Student: The target is the mutator protein MutT from Melghirimyces.

Target sequence: MGDYRLPISVKGVLLDASDRICLLKNERNQWELPGGRLERGESPEQALVREIREELGIQVLISHLLDTWIFEVLPGKEVLIVTYRCYWDGEGQIERSEEHEALEWFSLDDLKGIEFPDGYQKAVQKSLDR

Starting binder sequence: SPFDADEVHELFRMIRDLGLSANGAIEVLQVAQHDAEAAERLFQEVEADFRRKSKDQEGVDRVLALLRKILDRAVAALRAAQAAARQ

Here is the predicted structure of the unmutated complex.
């Protein structure tokens, strides 16, 4: 009986001063939080800073862990999602990387019309509870 | 949460209004969550940099005061967590 092993993705809830959240649309046309796979030799914080710089071209402050959950991305394919609260200084132009189909800022009301995974929705709600 | 969102956003807005980069302040606060002494050294570097680059020294004073407030809260949270882990 082998160990339970799954990849880890680190994600960020990036809210601006107006409580709008940054989401990216992936190659499957699904909205997701910015972030990506944890690589060997990185802390989760380091991975998130790297991924956000790659995906959005910005520097962020990583604050605190919001939630962890297991996401079944495809049948039989599970990923551990580790989600942090992040802050952006508002400097520079946010630029979508080629890997994503879209980048948008959503108000909290607009999120109600957007379908994206429950685990991300719960993390966003936790970021607002404080 | 070691950070108050309104204070962090206000800090960044004030730095931006002075035409300065927030990257140093971000580094101070990032490090403060793990290493109070290193964060203090970085704070001193940020202070020197802001004073050198801005003509509005009163604005710099206000930014540094808010950065200090946020830094001190983060360090207090770090020290409380370290003390709890030893019990």
């Amino acid at each position: 009986m082998g160990d339970y092993r799954l990849p880890i993705s680190v994600k960020g809830v990036l809210l601006d001063a107006s409580d709008r959240i940054c989401l990216l649309k992936n190659e499957r046309n699904q909205w997701e939080l910015p972030g990506g796979r944890l690589e060997r030799g990185e802390s989760p914080e380091q991975a998130l800073v790297r991924e956000i710089r790659e995906e959005l071209g910005i520097q962020v402050l990583i604050s605190h862990l919001l939630d962890t959950w297991i996401f079944e991305v495809l049948p039989g394919k599970e990923v551990l999602i580790v989600t942090y609260r992040c802050y952006w200084d508002g400097e520079g132009q946010i630029e979508r990387s080629e890997e994503h189909e879209a980048l948008e800022w959503f108000s909290l009301d607009d999120l109600k019309g957007i379908e994206f995974p429950d685990g991300y929705q719960k993390a966003v709600q936790k970021s607002l509870d404080r | 949460s070691p950070f108050d969102a309104d204070e962090v956003h206000e800090l960044f807005r004030m730095i931006r209004d002075l035409g300065l980069s927030a990257n140093g302040a971000i580094e101070v606060l990032q490090v403060a969550q793990h290493d109070a002494e290193a964060a203090e050294r970085l704070f001193q570097e940020v202070e020197a940099d802001f004073r050198r680059k801005s003509k509005d020294q009163e604005g710099v004073d206000r930014v540094l005061a808010l950065l200090r407030k946020i830094l001190d809260r983060a360090v207090a949270a770090l020290r409380a967590a370290q003390a709890a882990a030893r019990q």

Tutor: All the structures and outcomes here are computed by a model, and none has been tested experimentally.

Student: What happens if the binder takes two swaps, arginine 16 to tryptophan and glutamine 30 to leucine?

Tutor: Arg16 hydrogen-bonds to the backbone of the target's Asp89 and lies against Glu91. Gln30 rests on the target's Leu61 and Ile62, bonding to the latter's backbone. The pair is predicted to be strongly deleterious, leaving no reliable binding mode. Losing those hydrogen bonds may matter, but either swap could be responsible.

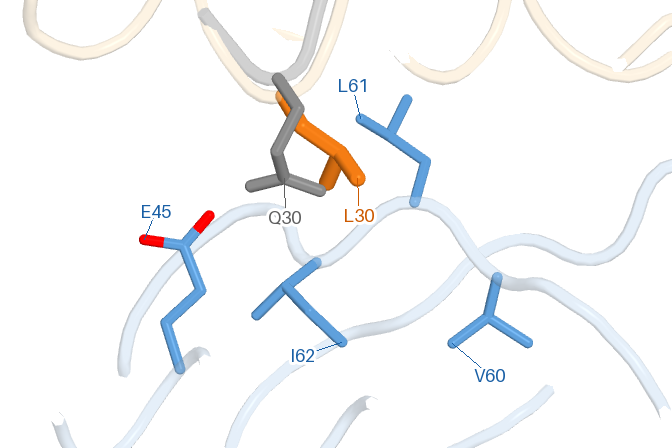
Glutamine 30 to leucine, overlaid on the starting pose near Leu61 and Ile62, with the old side chain gray, the new one orange and target residues blue. The close-ups each come from a single predicted structure, whose polar contacts are dashed; the text follows the consensus of the predictions, so the two can differ.

Student: What about valine 8 to tyrosine in the starting binder?

Tutor: Val8, in the first helix, sits against the target's Tyr87. The swap is predicted to destabilize the complex severely, and the binder cannot be placed with confidence. A large ring probably overfills the space.

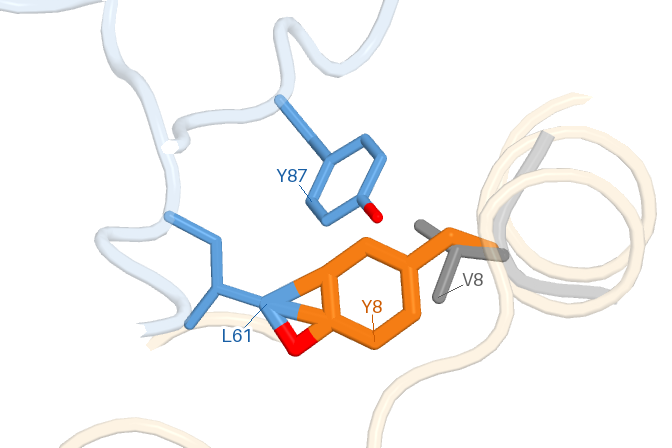
Valine 8 to tyrosine, beside the target's Leu61 and Tyr87.

Student: And valine 8 to aspartate?

Tutor: This replaces the same nonpolar contact with the target's Tyr87. It is predicted to be highly damaging, again with no dependable pose. Aspartate is close to valine in size, so the likely problem is burying a charge against an aromatic ring.

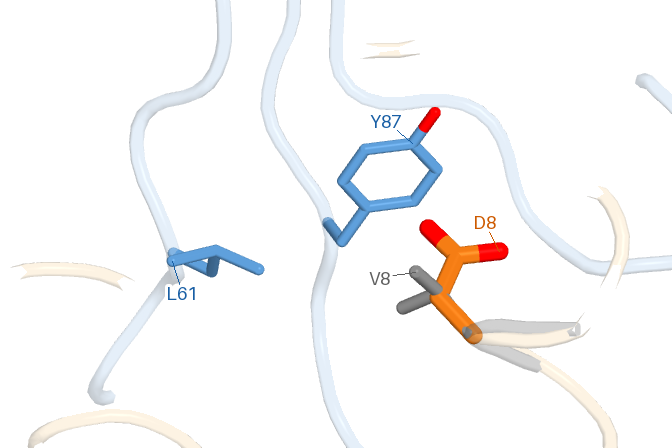
Valine 8 to aspartate, overlaid on the starting pose near the target's Leu61 and Tyr87.

Student: How about phenylalanine 3 to leucine with glutamine 30 to tryptophan?

Tutor: Phe3, in the binder's opening loop, covers the target's Leu61, Ser63 and Tyr87, while Gln30 reaches from the second helix to Leu61 and Ile62. This design is predicted to be strongly deleterious, and its placement is uncertain. Tryptophan may crowd the target's strand, though the two effects cannot be separated.

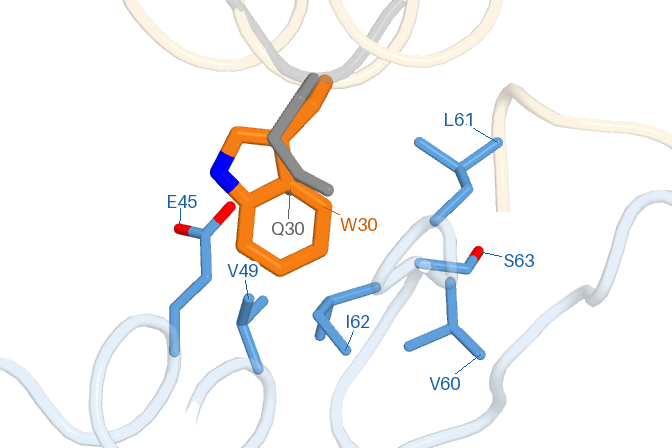
Glutamine 30 to tryptophan, overlaid on the starting pose near the target's Glu45, Leu61 and Ile62.

Student: Suppose phenylalanine 3 to leucine comes with histidine 9 to tyrosine.

Tutor: Phe3 has the contacts just described, and His9 touches the target's Asp16, Ala17 and Tyr87. The combination is predicted to be deleterious. Leu3 keeps the same partners. Tyr9 stays on Tyr87 and bonds to the target's Leu15 backbone, but leaves Asp16 and Ala17. That shift could be the cost, as could the smaller side chain at position 3.

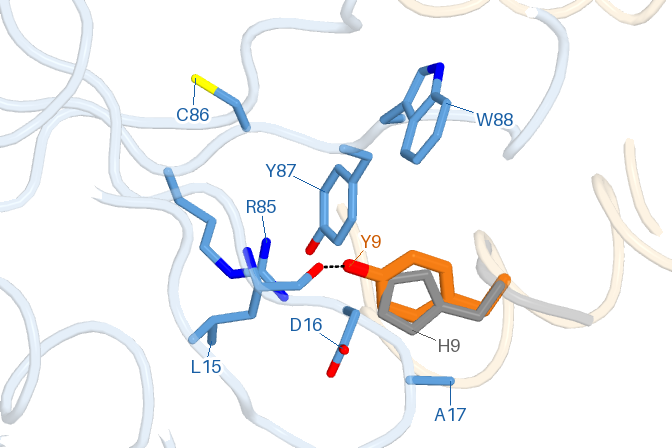
Histidine 9 to tyrosine, among the target's Leu15, Asp16, Ala17 and Tyr87.

Student: What do proline 2 to isoleucine and arginine 16 to threonine do?

Tutor: Pro2 only grazes the target's Ser63 and His64, while Arg16 reaches Asp89 and Glu91. Together the swaps are predicted to destabilize the complex greatly, and no trustworthy pose emerges. Threonine may be too short for those acidic residues, or the binder's loop may need proline's rigidity.

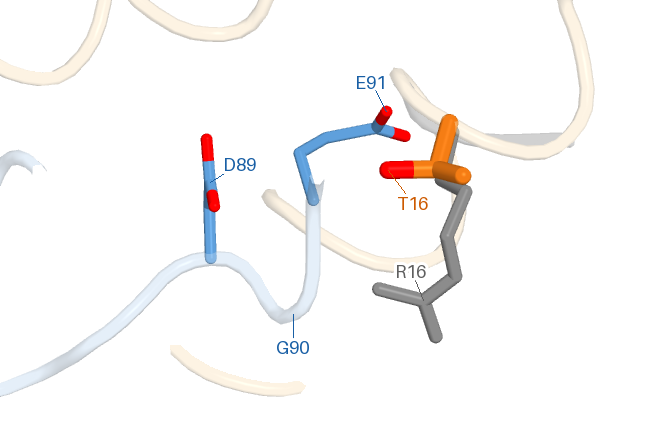
Arginine 16 to threonine, overlaid on the starting pose near the target's Asp89 and Glu91.

Student: And leucine 29 to isoleucine?

Tutor: Leu29, in the second helix, leans on the target's Leu61. The swap is predicted to be very damaging. Ile29 still touches Leu61, so the contacts do not explain it. Branching next to the backbone may suit the helix or its packing less well.

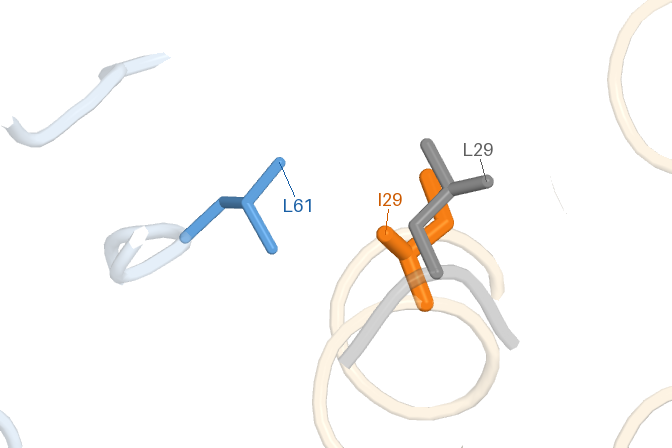
Leucine 29 to isoleucine, beside the target's Leu61.

Student: What of histidine 9 to arginine plus isoleucine 26 to tyrosine?

Tutor: His9 meets the target's Asp16, Ala17 and Tyr87, and Ile26 lies on Gln59 and Leu61. A strongly deleterious effect is predicted. Arg9 leaves Tyr87 and merely skims its neighbors. Tyr26 keeps its partners, adds the target's Val60 and bonds to the Gln59 backbone. The binder's Arg16 gains a salt bridge to Asp89, but its Phe12, Ala22 and Asn23 lose touch with Trp88, Asp89 and Gln59, respectively. The new polar bonds apparently cannot make up for the lost packing.

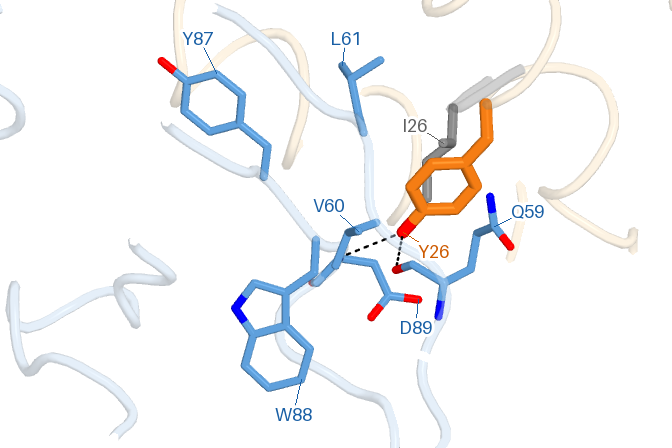
Isoleucine 26 to tyrosine, near the target's Gln59, Val60 and Leu61.

Student: What does phenylalanine 12 to proline do?

Tutor: Phe12 spreads across the target's Tyr87, Trp88 and Asp89. Proline is predicted to destabilize the complex severely, with no credible pose. It removes a broad ring and probably distorts the first helix too.

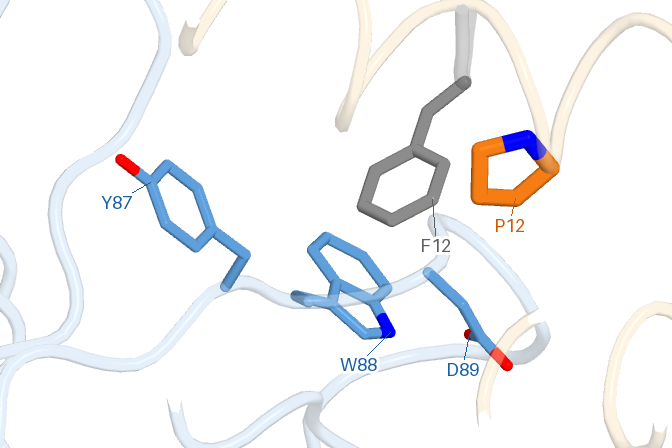
Phenylalanine 12 to proline, near the target's Tyr87, Trp88 and Asp89.

Student: How do serine 1 to aspartate and glutamine 30 to asparagine fare?

Tutor: Ser1 hydrogen-bonds to the target's His64, and Gln30 to the Ile62 backbone. The pair is predicted to be neutral, so the starting design remains the current lead. Asp1 bonds to both Ser63 and His64, and Asn30 to the backbones of Val60 and Ile62. The binder's Val8 picks up Leu61, while His9 loses Ala17. Both swaps seem to preserve the old polar roles, without a net gain.

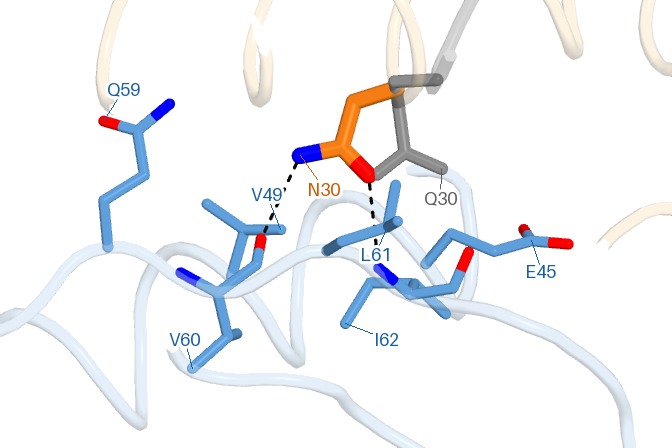
Glutamine 30 to asparagine, near the target's Val60, Leu61 and Ile62.

Student: What about phenylalanine 12 to leucine?

Tutor: This replaces the ring lying over the target's Tyr87, Trp88 and Asp89. It is predicted to be highly damaging, and the binder has no clear placement. Leucine is nonpolar and suits helices, which suggests that the ring's size and flatness matter.

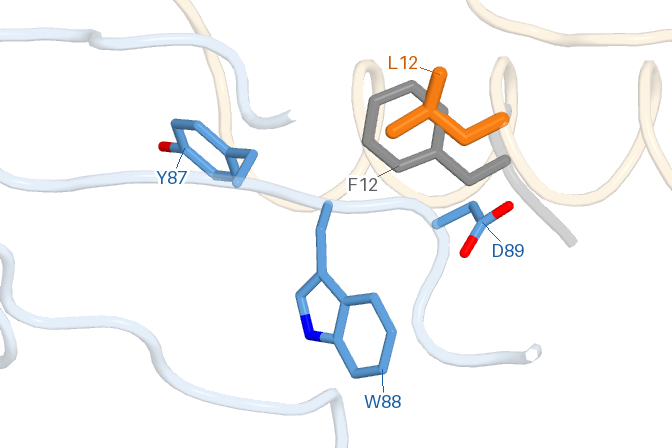
Phenylalanine 12 to leucine, near the target's Tyr87, Trp88 and Asp89.

Student: And valine 8 to isoleucine with asparagine 23 to serine?

Tutor: Val8 touches the target's Tyr87, and Asn23 rests against Gln59. This design is predicted to be beneficial and becomes the current lead, carrying both swaps forward. Ile8 stays on Tyr87, Ser23 hydrogen-bonds to Gln59, and the binder's Ile26 now reaches Asp89. Isoleucine may fill the space without tyrosine's bulk or aspartate's charge, but the gain could equally come from serine.

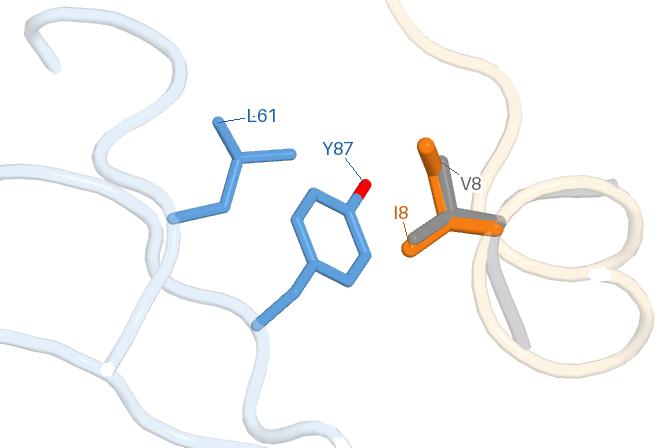
Valine 8 to isoleucine, beside the target's Leu61 and Tyr87.

Student: On that lead, what do alanine 5 to tyrosine and arginine 16 to tyrosine do?

Tutor: Ala5 sits against the target's Tyr87, and Arg16 contacts Asp89 and Glu91. These swaps are predicted to be strongly deleterious, yielding no reliable pose. A ring may not fit where alanine does, or the acidic loop may be a poor match for tyrosine.

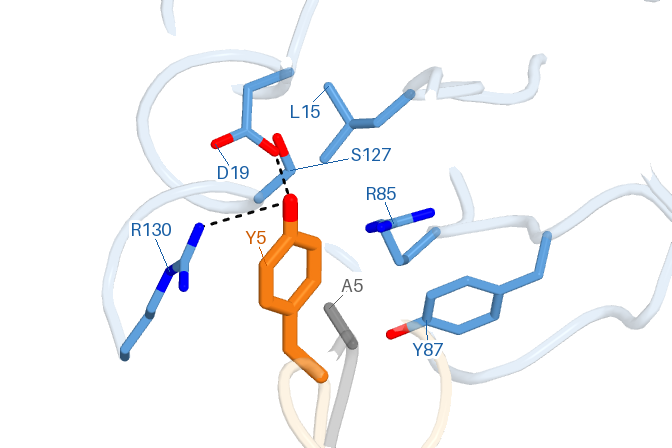
Alanine 5 to tyrosine, near the target's Leu15, Arg85 and Tyr87.

Student: What about glutamine 30 to asparagine by itself?

Tutor: In the current lead, Gln30 still lies on the target's Leu61 and Ile62 and bonds to the Ile62 backbone. The swap is predicted to destabilize the complex. The binder adopts a different pose, with Asn30 against the target's Ile8 and Leu38. The shorter amide may hold the strand less securely. Its earlier neutral showing came with Asp1 and a different lead, so its effect appears to depend on context.

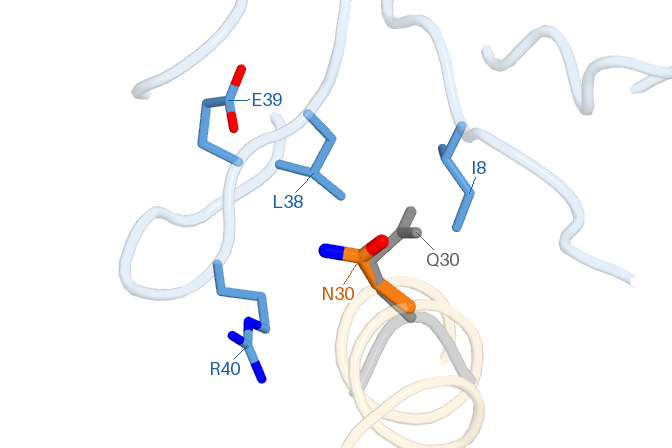
Glutamine 30 to asparagine, with the earlier binder overlaid on this design's pose near the target's Ile8 and Leu38.

Student: How about serine 1 to tyrosine and arginine 16 to asparagine?

Tutor: Ser1 touches the target's His64, while Arg16 bonds to the Asp89 backbone and lies against Glu91. The pairing is predicted to be damaging. Tyr1 stays on His64, Asn16 hydrogen-bonds to both the Asp89 backbone and Glu91, and the binder's Ser23 adds a backbone bond to Gln59. These contacts offer no obvious explanation, though losing a positive charge beside two acidic residues might contribute.

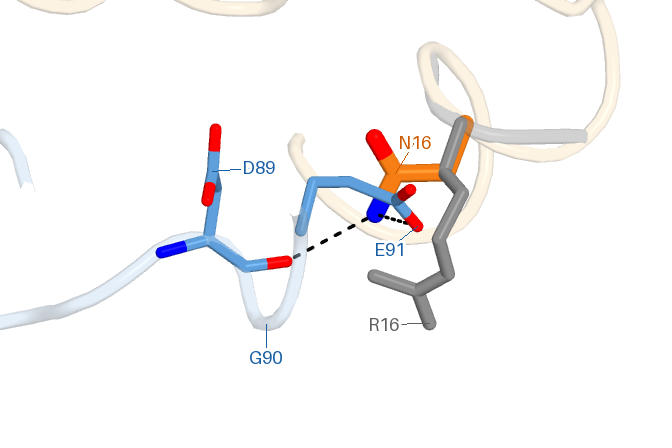
Arginine 16 to asparagine, near the target's Asp89 and Glu91.

Student: And phenylalanine 12 to histidine?

Tutor: Phe12 still covers the target's Tyr87, Trp88 and Asp89. Histidine is predicted to be severely deleterious, with no convincing pose. It is flat but smaller and more polar. Taken with proline and leucine, this suggests a need for a large, nonpolar ring.

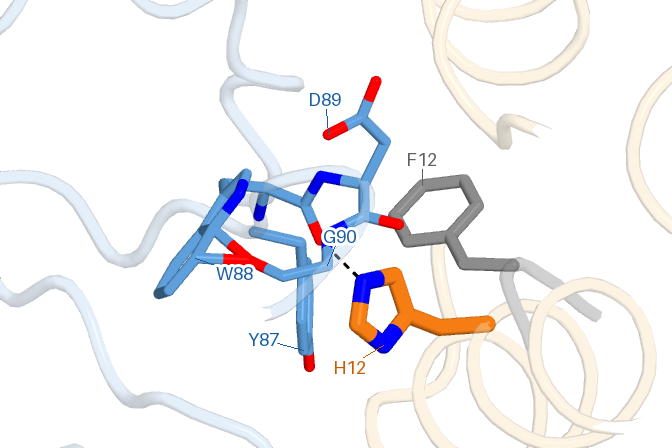
Phenylalanine 12 to histidine, near the target's Tyr87, Trp88 and Asp89.

Student: What does histidine 9 to phenylalanine do?

Tutor: His9 lies against the target's Asp16, Ala17 and Tyr87. The swap is predicted to stabilize the complex, and it joins Ile8 and Ser23 in the current lead. Phe9 keeps all three partners. The binder's Ser23 gains a backbone bond to Gln59, while Phe3 leaves Tyr87 and Ile26 leaves Asp89. A nonpolar ring probably packs better here. Tyrosine and arginine each lost some of these contacts, although both came with a second swap.

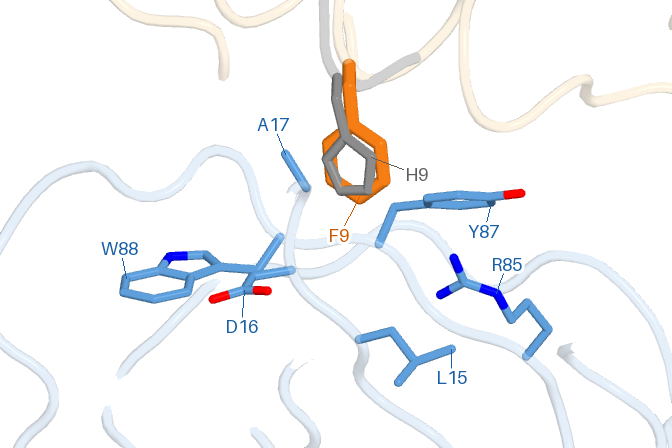
Histidine 9 to phenylalanine, among the target's Asp16, Ala17 and Tyr87.

Student: What about glutamine 33 to glutamate?

Tutor: Gln33 hydrogen-bonds to the backbone of the target's Ile62. The swap is predicted to be deleterious. Glu33 loses that bond and only brushes Ile62 and Ser63. Glutamine's amide can donate a hydrogen bond to a backbone carbonyl, whereas charged glutamate cannot, which likely explains the loss.

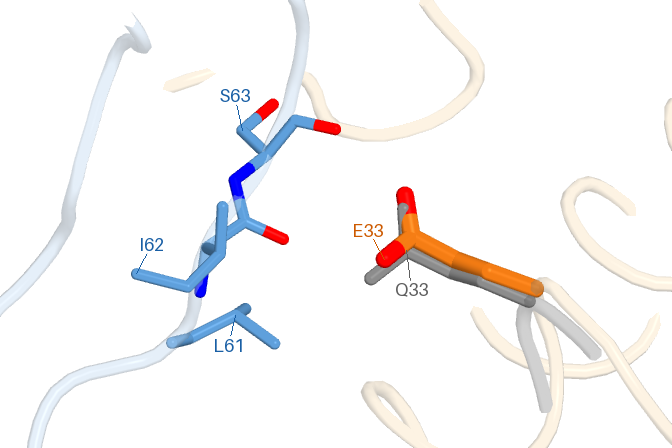
Glutamine 33 to glutamate, near the target's Ile62 and Ser63.

Student: Which design comes out best overall?

Tutor: The one combining valine 8 to isoleucine, histidine 9 to phenylalanine and asparagine 23 to serine. Its interface is modelled with confidence, and the swaps together are predicted to be highly advantageous over the start.

Final binder sequence: SPFDADEIFELFRMIRDLGLSASGAIEVLQVAQHDAEAAERLFQEVEADFRRKSKDQEGVDRVLALLRKILDRAVAALRAAQAAARQ

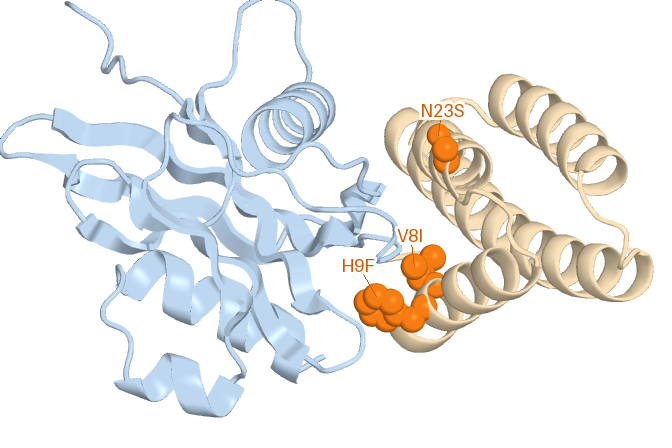
The whole final complex, with the target pale blue, the binder pale orange and side chains that differ from the start as orange spheres.

Student: So what does this target want from a binder?

Tutor: The predictions favor closely fitted nonpolar packing around the target's Tyr87 and Leu61. Around Tyr87, that means phenylalanine at binder positions 9 and 12, a modest branched side chain at 8 and probably a small one at 5. Over Leu61, they favor leucine at 29, with Phe3 and Ile26 alongside, though those two are never swapped alone.

Polar groups complete the modelled interface. The binder's Gln30 and Gln33 bond to the target's Ile62 backbone, Gln30 and His34 to Glu45, Ser23 to Gln59, and Ser1 to Ser63 and His64. Arg16 forms a salt bridge with Glu91. Every design replacing it fares worse, but always with a second swap.

The predictions argue against a large ring or a negative charge at binder position 8, a smaller or more polar residue at 12, isoleucine at 29, shortening Gln30 on its own, and glutamate at 33. They favor keeping the packing intact over trading it for extra hydrogen bonds.